A tryptophan sits at one side of this binding site, its broad indole ring next to a nonpolar patch made largely of alanine, valine and glycine. Across the patch lies the open edge of a β-strand. The target is NHL repeat containing 4, from Boreoeutheria, and its partner is a 69-residue minibinder, followed here through a ranked series of variants. All structures and binding effects are computed predictions, and none was measured in an experiment.

Target sequence: MLGLEGPCWVGPGPDGGLAVSEEFGDVWLFGSACQPLGSLGVLKGHAFGNPAGVCTDVEGSVIVADEQGRRVTLFPRAREPVCLVSEGLGRPLGVACAPQGQLVVADAGDGCIKVYQYHSEPA

Starting binder: QYYSRVFVNGKEVMRYPSSSKELSRKELLYYMSKVLIYIAEEYGDEEYLKETLKWSETQQAVLDARDNQ

Backbone model:
């Protein structure tokens, strides 16, 4: 399970689990006992270019940086995915989120790290 | 000398030396952890800071283990 072939990115998943990005593939979710829970590509009908950095926010939503797609997408538990950042990215590889709604994106192509405030009202 | 620049709300707040104009995976994880620590200190959330440091140590240990393979 943890011995995925090739390069991957690992981050916290919802409910104490893990999220694993597969190079040029899907994002796989695992529960707190390392049991497979499926993939975002299948569960949400989403096509990734090259998923890389992955994290989970305080609400249990998974956030994925797509290097080839040049976007950062939020995957809520029970809603459709929401694109958080789609402009000004060269090669977004790293992503992390902070409790007050900060989104940290590491852009390898631009050689910079950008911090966004993404917590907005659902409306 | 290349630098990784950090922008918060469009303002450069930090920069770190890097080995190339593009960030490697190790550099990305390292500098991301520094930025998360900066955010945790700025907002004064001690519990978040503890978890951020633990996350950083875990990521570094994973990278070190792969480098020793």
């Amino acid at each position: 399970m943890l011995g995925l072939e090739g390069p991957c990115w690992v981050g916290p998943g919802p409910d104490g689990g893990l999220a694993v990005s597969e190079e040029f593939g899907d994002v796989w979710l695992f529960g707190s006992a390392c049991q497979p829970l499926g993939s975002l590509g299948v569960l949400k009908g989403h096509a990734f270019g090259n998923p890389a950095g992955v994290c989970t926010d305080v609400e249990g939503s998974v956030i994925v940086a797509d290097e080839q797609g040049r976007r950062v997408t939020l995957f809520p538990r029970a809603r459709e995915p929401v694109c958080l950042v789609s402009e000004g990215l060269g090669r977004p590889l790293g992503v992390a989120c902070a409790p007050q709604g900060q989104l940290v994106v590491a852009d390898a192509g631009d050689g910079c790290i950008k911090v966004y405030q993404y917590h907005s009202e659902p409306a | 000398q290349y630098y990784s620049r950090v922008f918060v709300n469009g303002k450069e707040v930090m920069r770190y030396p890097s080995s190339s104009k593009e960030l490697s995976r190790k550099e990305l994880l390292y500098y991301m952890s520094k930025v998360l620590i900066y955010i945790a200190e700025e907002y004064g959330d001690e519990e978040y800071l503890k978890e951020t440091l633990k996350w950083s140590e875990t990521q570094q240990a994973v990278l070190d283990a792969r480098d020793n393979q």

The binder's first strand pairs with the open edge, through backbone hydrogen bonds from its Arg5 and Phe7 to target Gly111, Ile113 and Val115. In a binder loop, Glu22 forms a salt bridge with target Arg91. The first helix lays Leu28, Met32, Val35, Leu36 and Ile39 along the nonpolar patch, starting at the target's tryptophan, Trp9, and the second helix contributes Tyr48. Each step makes one or more swaps in the reference, the best design so far, and is compared with it. At first the reference is the starting binder.

Step 1, p.Val8Tyr/p.Arg25Met, leaves computed binding about the same. On the binder's strand, Tyr8 rests against target Val115 as valine does. In the first helix, Met25 stays against target Trp9 but cannot supply arginine's hydrogen bond to the backbone of target Cys8, while binder Tyr31 gains contact with target Ile113. The hydrogen bond may be dispensable, or the changes may offset each other. Neither swap is kept.

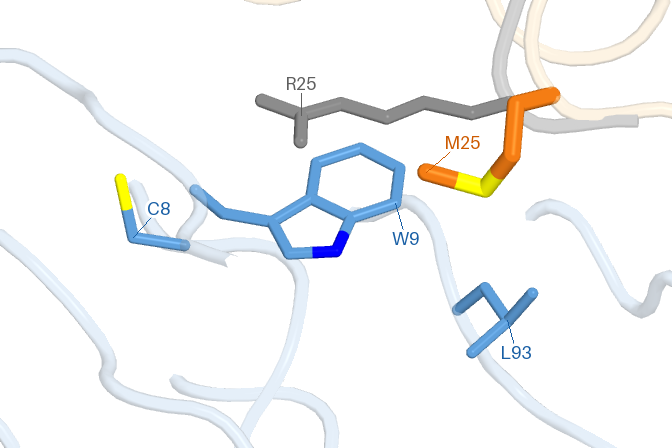
The p.Arg25Met swap, with the old side chain in gray, the new one in orange, and target Cys8, Trp9 and Leu93 in blue. Dashes in these pictures mark polar contacts in a single prediction; the text goes by what most predictions agree on, which may be fewer bonds.

Step 2 makes p.Arg66His in the second helix and is computed to be neutral. Arginine only grazes target Pro7, and the shorter histidine has no lasting contact, so little seems to be at stake. Binder Ser4 adds a hydrogen bond to the backbone of target Gly111, and binder Tyr31 meets target Ile113, without evident benefit. The reference stands.

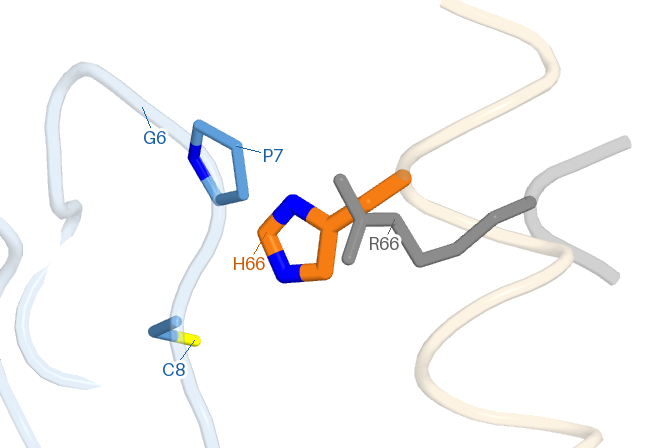
The p.Arg66His swap with target Gly6, Pro7 and Cys8.

With p.Tyr48Phe in step 3, the design is predicted to bind more tightly and becomes the reference. Either ring reaches from the second helix to target Ala98 and Pro99. Removing the hydroxyl may suit these nonpolar neighbors, since a polar group is costly to shield from water. The contacts themselves do not explain the gain: the only changes are losses, between binder Leu23, Leu28 and Leu36 and target Ala108, Trp9 and Val104, respectively.

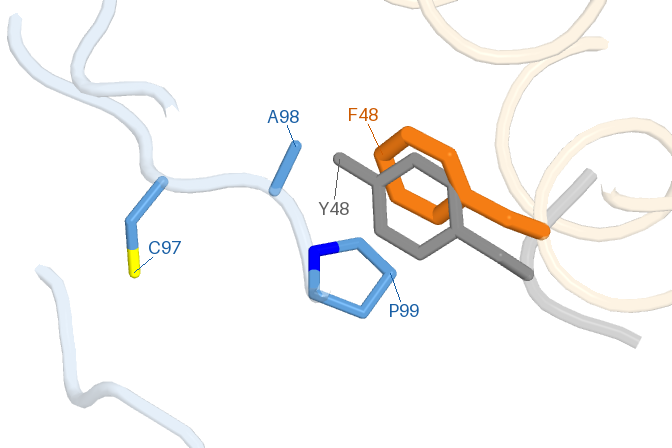
The p.Tyr48Phe swap beside target Cys97, Ala98 and Pro99.

Step 4 combines p.Val8Met/p.Leu36Tyr, and computed binding goes down sharply. In the reference, binder Val8 touches target Val115 and binder Leu36 sits on target Ala96. The variant cannot be placed reliably on the target, so its contacts are unknown. A rigid, hydroxyl-tipped ring may be too bulky beneath the first helix, but the effects of the two swaps are not separated. Both are dropped.

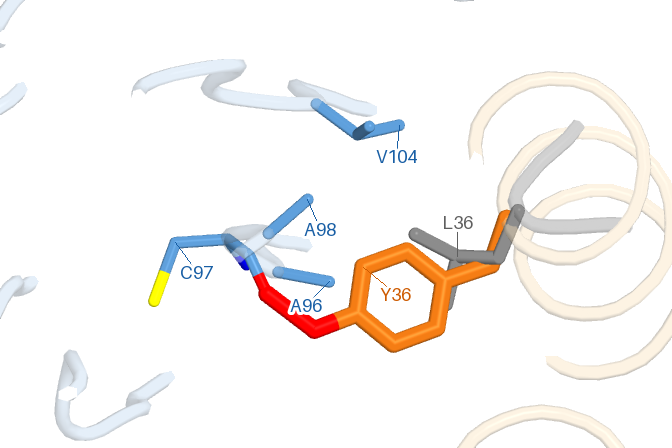
The p.Leu36Tyr swap with target Ala96, Cys97, Ala98 and Val104.

In step 5, p.Val8Ile makes no appreciable difference to predicted binding. Isoleucine is β-branched like valine, a shape well suited to strands, and meets the same target residue, Val115. Binder Leu23 regains its packing against target Ala108, but the reference keeps Val8.

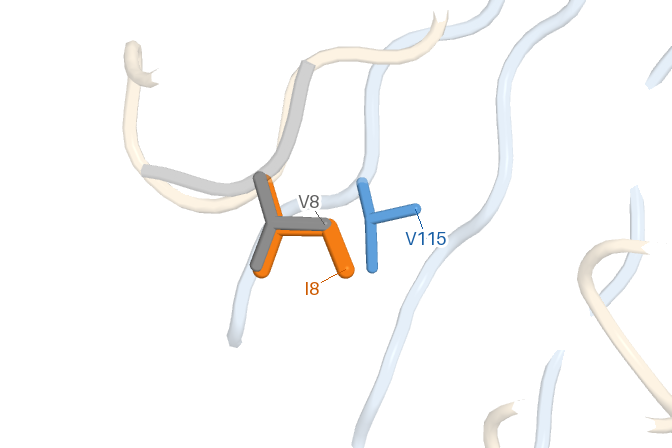
The p.Val8Ile swap next to target Val115.

The variant of step 6, p.Val35Leu, is expected to be a much weaker binder. Val35, in the binder's first helix, fits against target Val104 and Ile113, whereas leucine yields no trustworthy bound arrangement. Leucine is also nonpolar but branches farther from the backbone, which suggests that the space is too shallow for it. Valine stays.

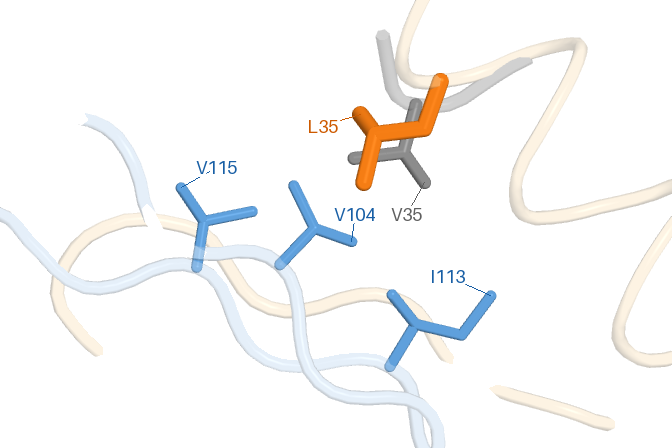
The p.Val35Leu swap among target Val104, Ile113 and Val115.

Step 7 introduces p.Tyr31Met, and computed binding holds level. The flexible methionine settles from the first helix onto target Ile113, which tyrosine only brushes here. That closer fit apparently adds little, and the swap is not carried forward.

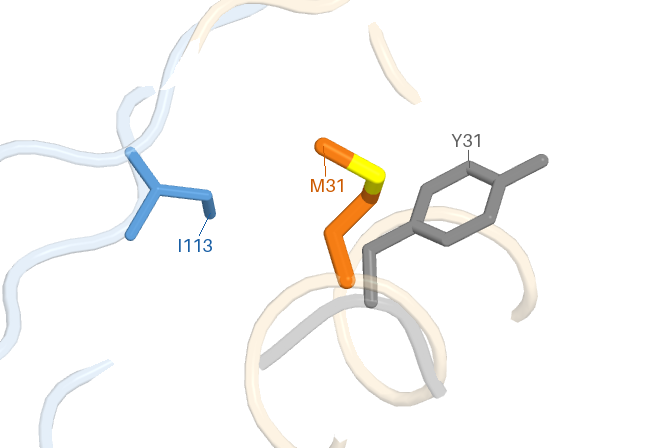
The p.Tyr31Met swap with target Ile113.

Step 8, p.Val8Ile/p.Leu28Val, is computed to be favorable, and both swaps enter the reference. Binder Ile8 keeps the contact with target Val115. In the preceding reference Leu28 rests only on target Ala106, yet the smaller Val28 meets Trp9 and Leu93 as well. Binder Leu23 also gains packing against target Ala108 and Cys112, and binder Tyr31 against target Ile113. Since p.Val8Ile alone is neutral, the gain probably depends on Val28, by itself or together with Ile8. A shorter side chain may let the helix seat more closely.

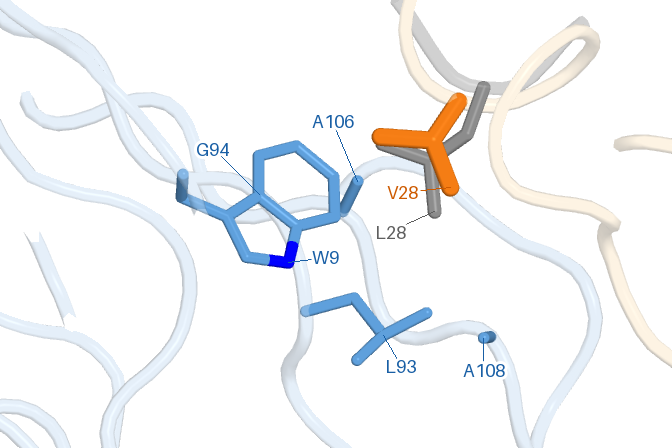
The p.Leu28Val swap with target Trp9, Leu93, Gly94, Ala106 and Ala108.

After p.Arg5Lys in step 9, the design is predicted to bind about as well as the reference. This strand position bonds to target Gly111 and Ile113 through its backbone, which lysine does equally well while preserving the positive charge. Arg5 is retained.

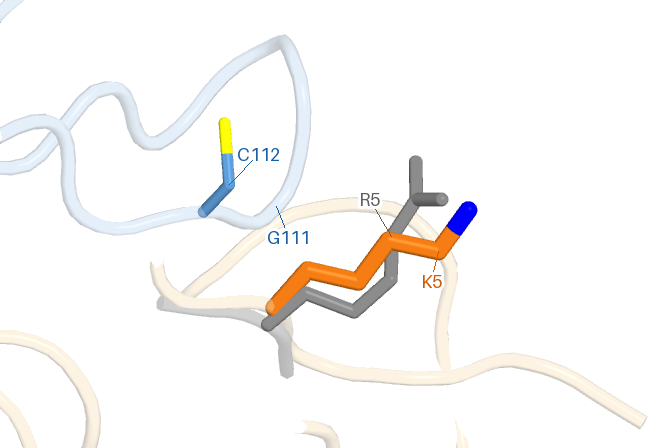
The p.Arg5Lys swap near target Gly111 and Cys112.

Step 10 makes the same exchange in the first helix, p.Arg25Lys, with no clear change in computed binding. Like arginine, lysine lays its long stem against target Trp9 and donates a hydrogen bond to the backbone of target Cys8. Binder Leu29 gains contact with that tryptophan, while binder Leu23 and Val28 lose target Cys112 and Leu93, respectively. The reference is unchanged.

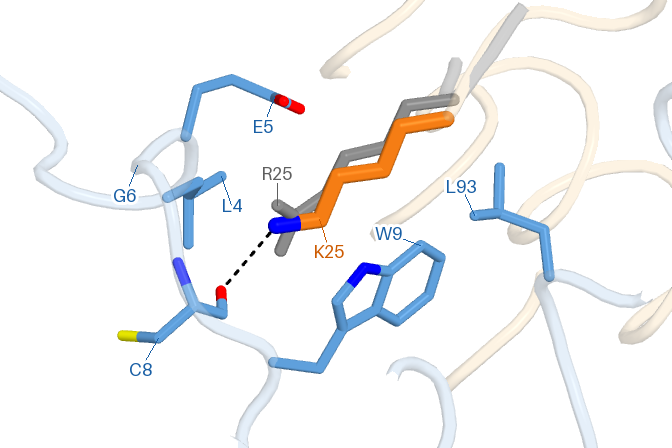
The p.Arg25Lys swap with target Leu4, Glu5, Gly6, Cys8, Trp9 and Leu93.

Step 11 is p.Ser4Val, and computed binding goes up greatly, making this the reference. Serine only skims target Gly111, and valine just as lightly touches Gly111 and Ile113, so direct contact hardly explains so large an effect. Valine favors β-structure and may steady the strand that pairs with the target. Elsewhere, binder Phe7 gains target Lys114, Leu29 gains target Trp9, and Ile39 shifts from target Gln102 to Ala98. Binder Leu23 and Val35 lose target Cys112 and Val104, respectively.

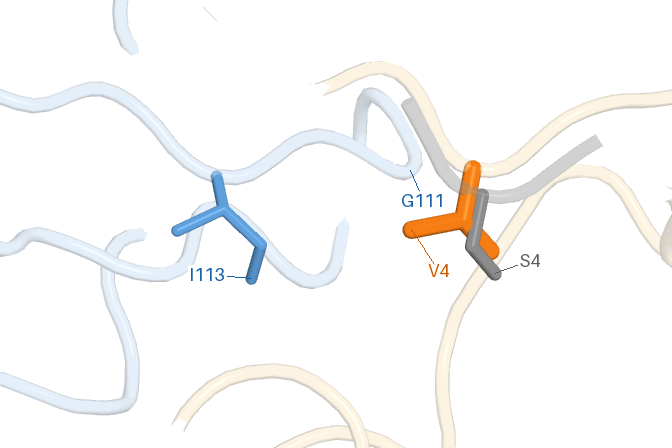
The p.Ser4Val swap beside target Gly111 and Ile113.

In step 12, p.Val62Tyr is computed to be neither favorable nor unfavorable. Val62 in the binder's second helix touches target Val10, whereas tyrosine finds no stable partner. Along the first helix, binder Val35 replaces Leu36 against target Val104, and Ile39 returns from target Ala98 to Gln102. The lost valine contact seems to count for little, and the swap is set aside.

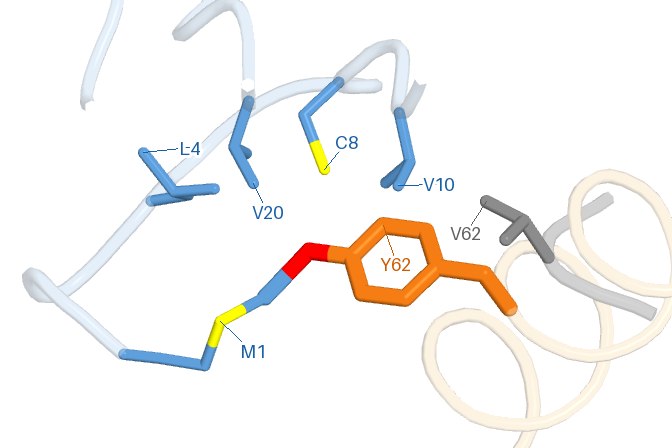
The p.Val62Tyr swap with target Met1, Leu4, Cys8, Val10 and Val20.

Step 13, p.Arg5Pro, gives a design expected to be a comparable binder. Proline has no amide hydrogen to donate, and the backbone bond to target Gly111 disappears while that to Ile113 survives. Binder Pro5 and Val4 both now lean on target Cys112, which may compensate, and binder Ile39 again trades target Ala98 for Gln102. The reference keeps arginine.

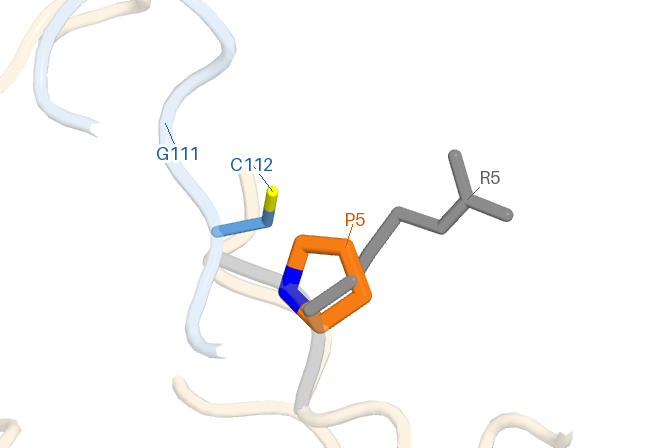
The p.Arg5Pro swap with target Gly111 and Cys112.

With p.Glu22Trp/p.Leu23Tyr in step 14, the design is predicted to bind far more weakly. In the binder's loop, Trp22 loses glutamate's salt bridge and scarcely reaches target Arg91. Tyr23 still lies against target Ala108 and Gly111, but the backbone pairing with Ala108 gives way to a hydrogen bond to the Gly111 backbone. Despite some new contacts, including one from binder Asp45 to target Gln100, binder Val6 and Tyr31 leave target Ile113, and Val28 leaves target Ala106. Two large rings may distort the loop and unsettle nearby packing, though neither can be blamed alone. Both are discarded.

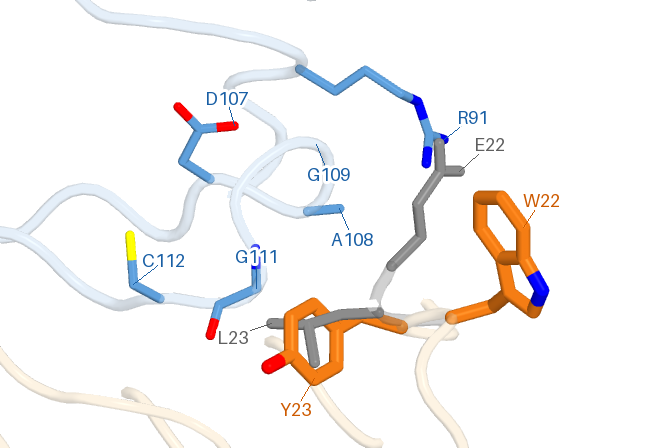
The p.Glu22Trp/p.Leu23Tyr swaps with target Arg91, Asp107, Ala108, Gly109, Gly111 and Cys112.

Step 15 makes p.Met32Val, and computed binding stays much as it is. Methionine stretches from the first helix across target Gly94, Val95, Ala96 and Ala106, while valine touches only target Val104. Binder Val35 also gains Val104 as Leu36 loses it, and Ile39 moves from target Ala98 to Gln102. The helix may adjust enough to absorb the smaller footprint. Met32 remains.

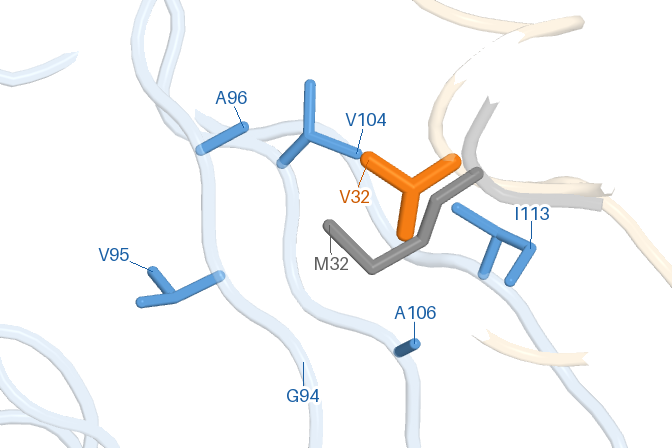
The p.Met32Val swap with target Gly94, Val95, Ala96, Val104, Ala106 and Ile113.

The charge reversal of step 16, p.Glu22Lys, is computed to be neutral and is not kept. Lysine gives up the salt bridge to target Arg91 and makes only glancing contact with target Ala108 and Gly109. Ion pairs exposed to water often contribute little, as may be the case here. Losing the bridge is therefore unlikely to explain step 14 by itself.

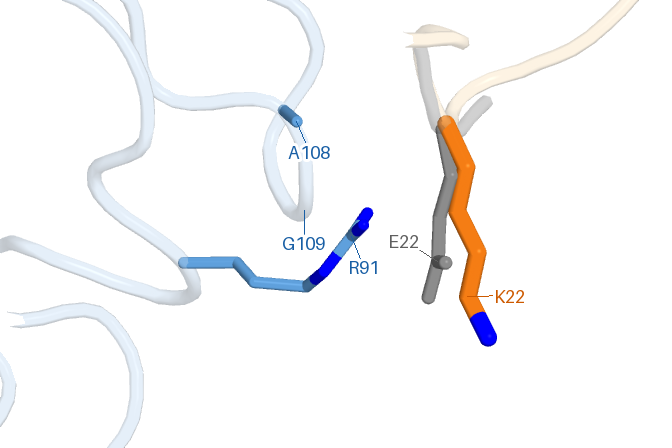
The p.Glu22Lys swap near target Arg91, Ala108 and Gly109.

Step 17, p.Thr58Ile, is expected to give a stronger binder and becomes the reference. Threonine has no persistent target contact, and isoleucine only grazes target Val10. Binder Arg25 exchanges its hydrogen bond to target Cys8 for packing against that residue and a salt bridge with target Glu23. Binder Val28 gains target Ala108, and Leu29 loses target Trp9. Isoleucine is more nonpolar and better suited to a helix than threonine, so it may act indirectly by steadying the second helix.

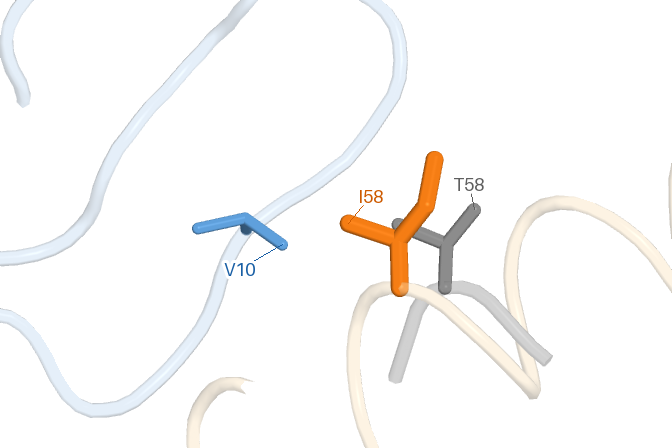
The p.Thr58Ile swap with target Val10.

The best design of the series carries p.Ser4Val/p.Val8Ile/p.Leu28Val/p.Tyr48Phe/p.Thr58Ile and is predicted to bind far more tightly than the start.

Final binder: QYYVRVFINGKEVMRYPSSSKELSRKEVLYYMSKVLIYIAEEYGDEEFLKETLKWSEIQQAVLDARDNQ

Its interface is modelled with confidence. Binder Asn9 extends the backbone pairing at target Val115, and binder Tyr43 hydrogen-bonds to target Gln102. From the binder's second helix, Trp55 covers target Val10, Gly11, Pro12 and Leu18, while Gln59 and Arg66 bond to the target backbone between Gly6 and Val10.

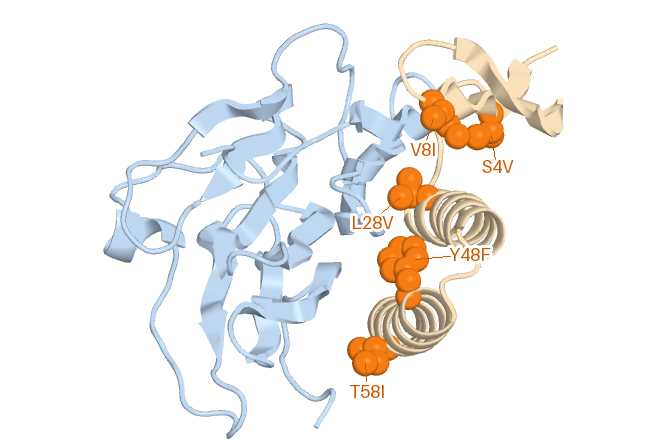
The whole final complex, with the target in pale blue, the binder in pale orange, and side chains that differ from the start as orange spheres.

Against this target, the predictions favor a binder strand that pairs with the edge from Gly111 to Val115. Valine is preferred to serine at binder position 4, with nonpolar side chains at 6, 7 and 8 lying over the target strand. Binder position 5 works mainly through its backbone and accepts quite different residues.

On the nonpolar patch, the predictions favor fit over bulk. The binder's first helix does best with compact valines at 28, beside target Trp9, and at 35, over target Ile113. It keeps aliphatic residues at 36 and 39, and takes either methionine or valine at 32. In the second helix, phenylalanine is preferred at 48, against target Ala98 and Pro99, and isoleucine at 58, near target Val10.

The swaps to avoid, by these predictions, are leucine at binder position 35, methionine at 8 together with tyrosine at 36, and paired large aromatics at 22 and 23. The charge at 22 and the substitutions tried at 25, 31, 62 and 66 matter little to computed binding, which appears to depend more on a steady strand and closely seated helices.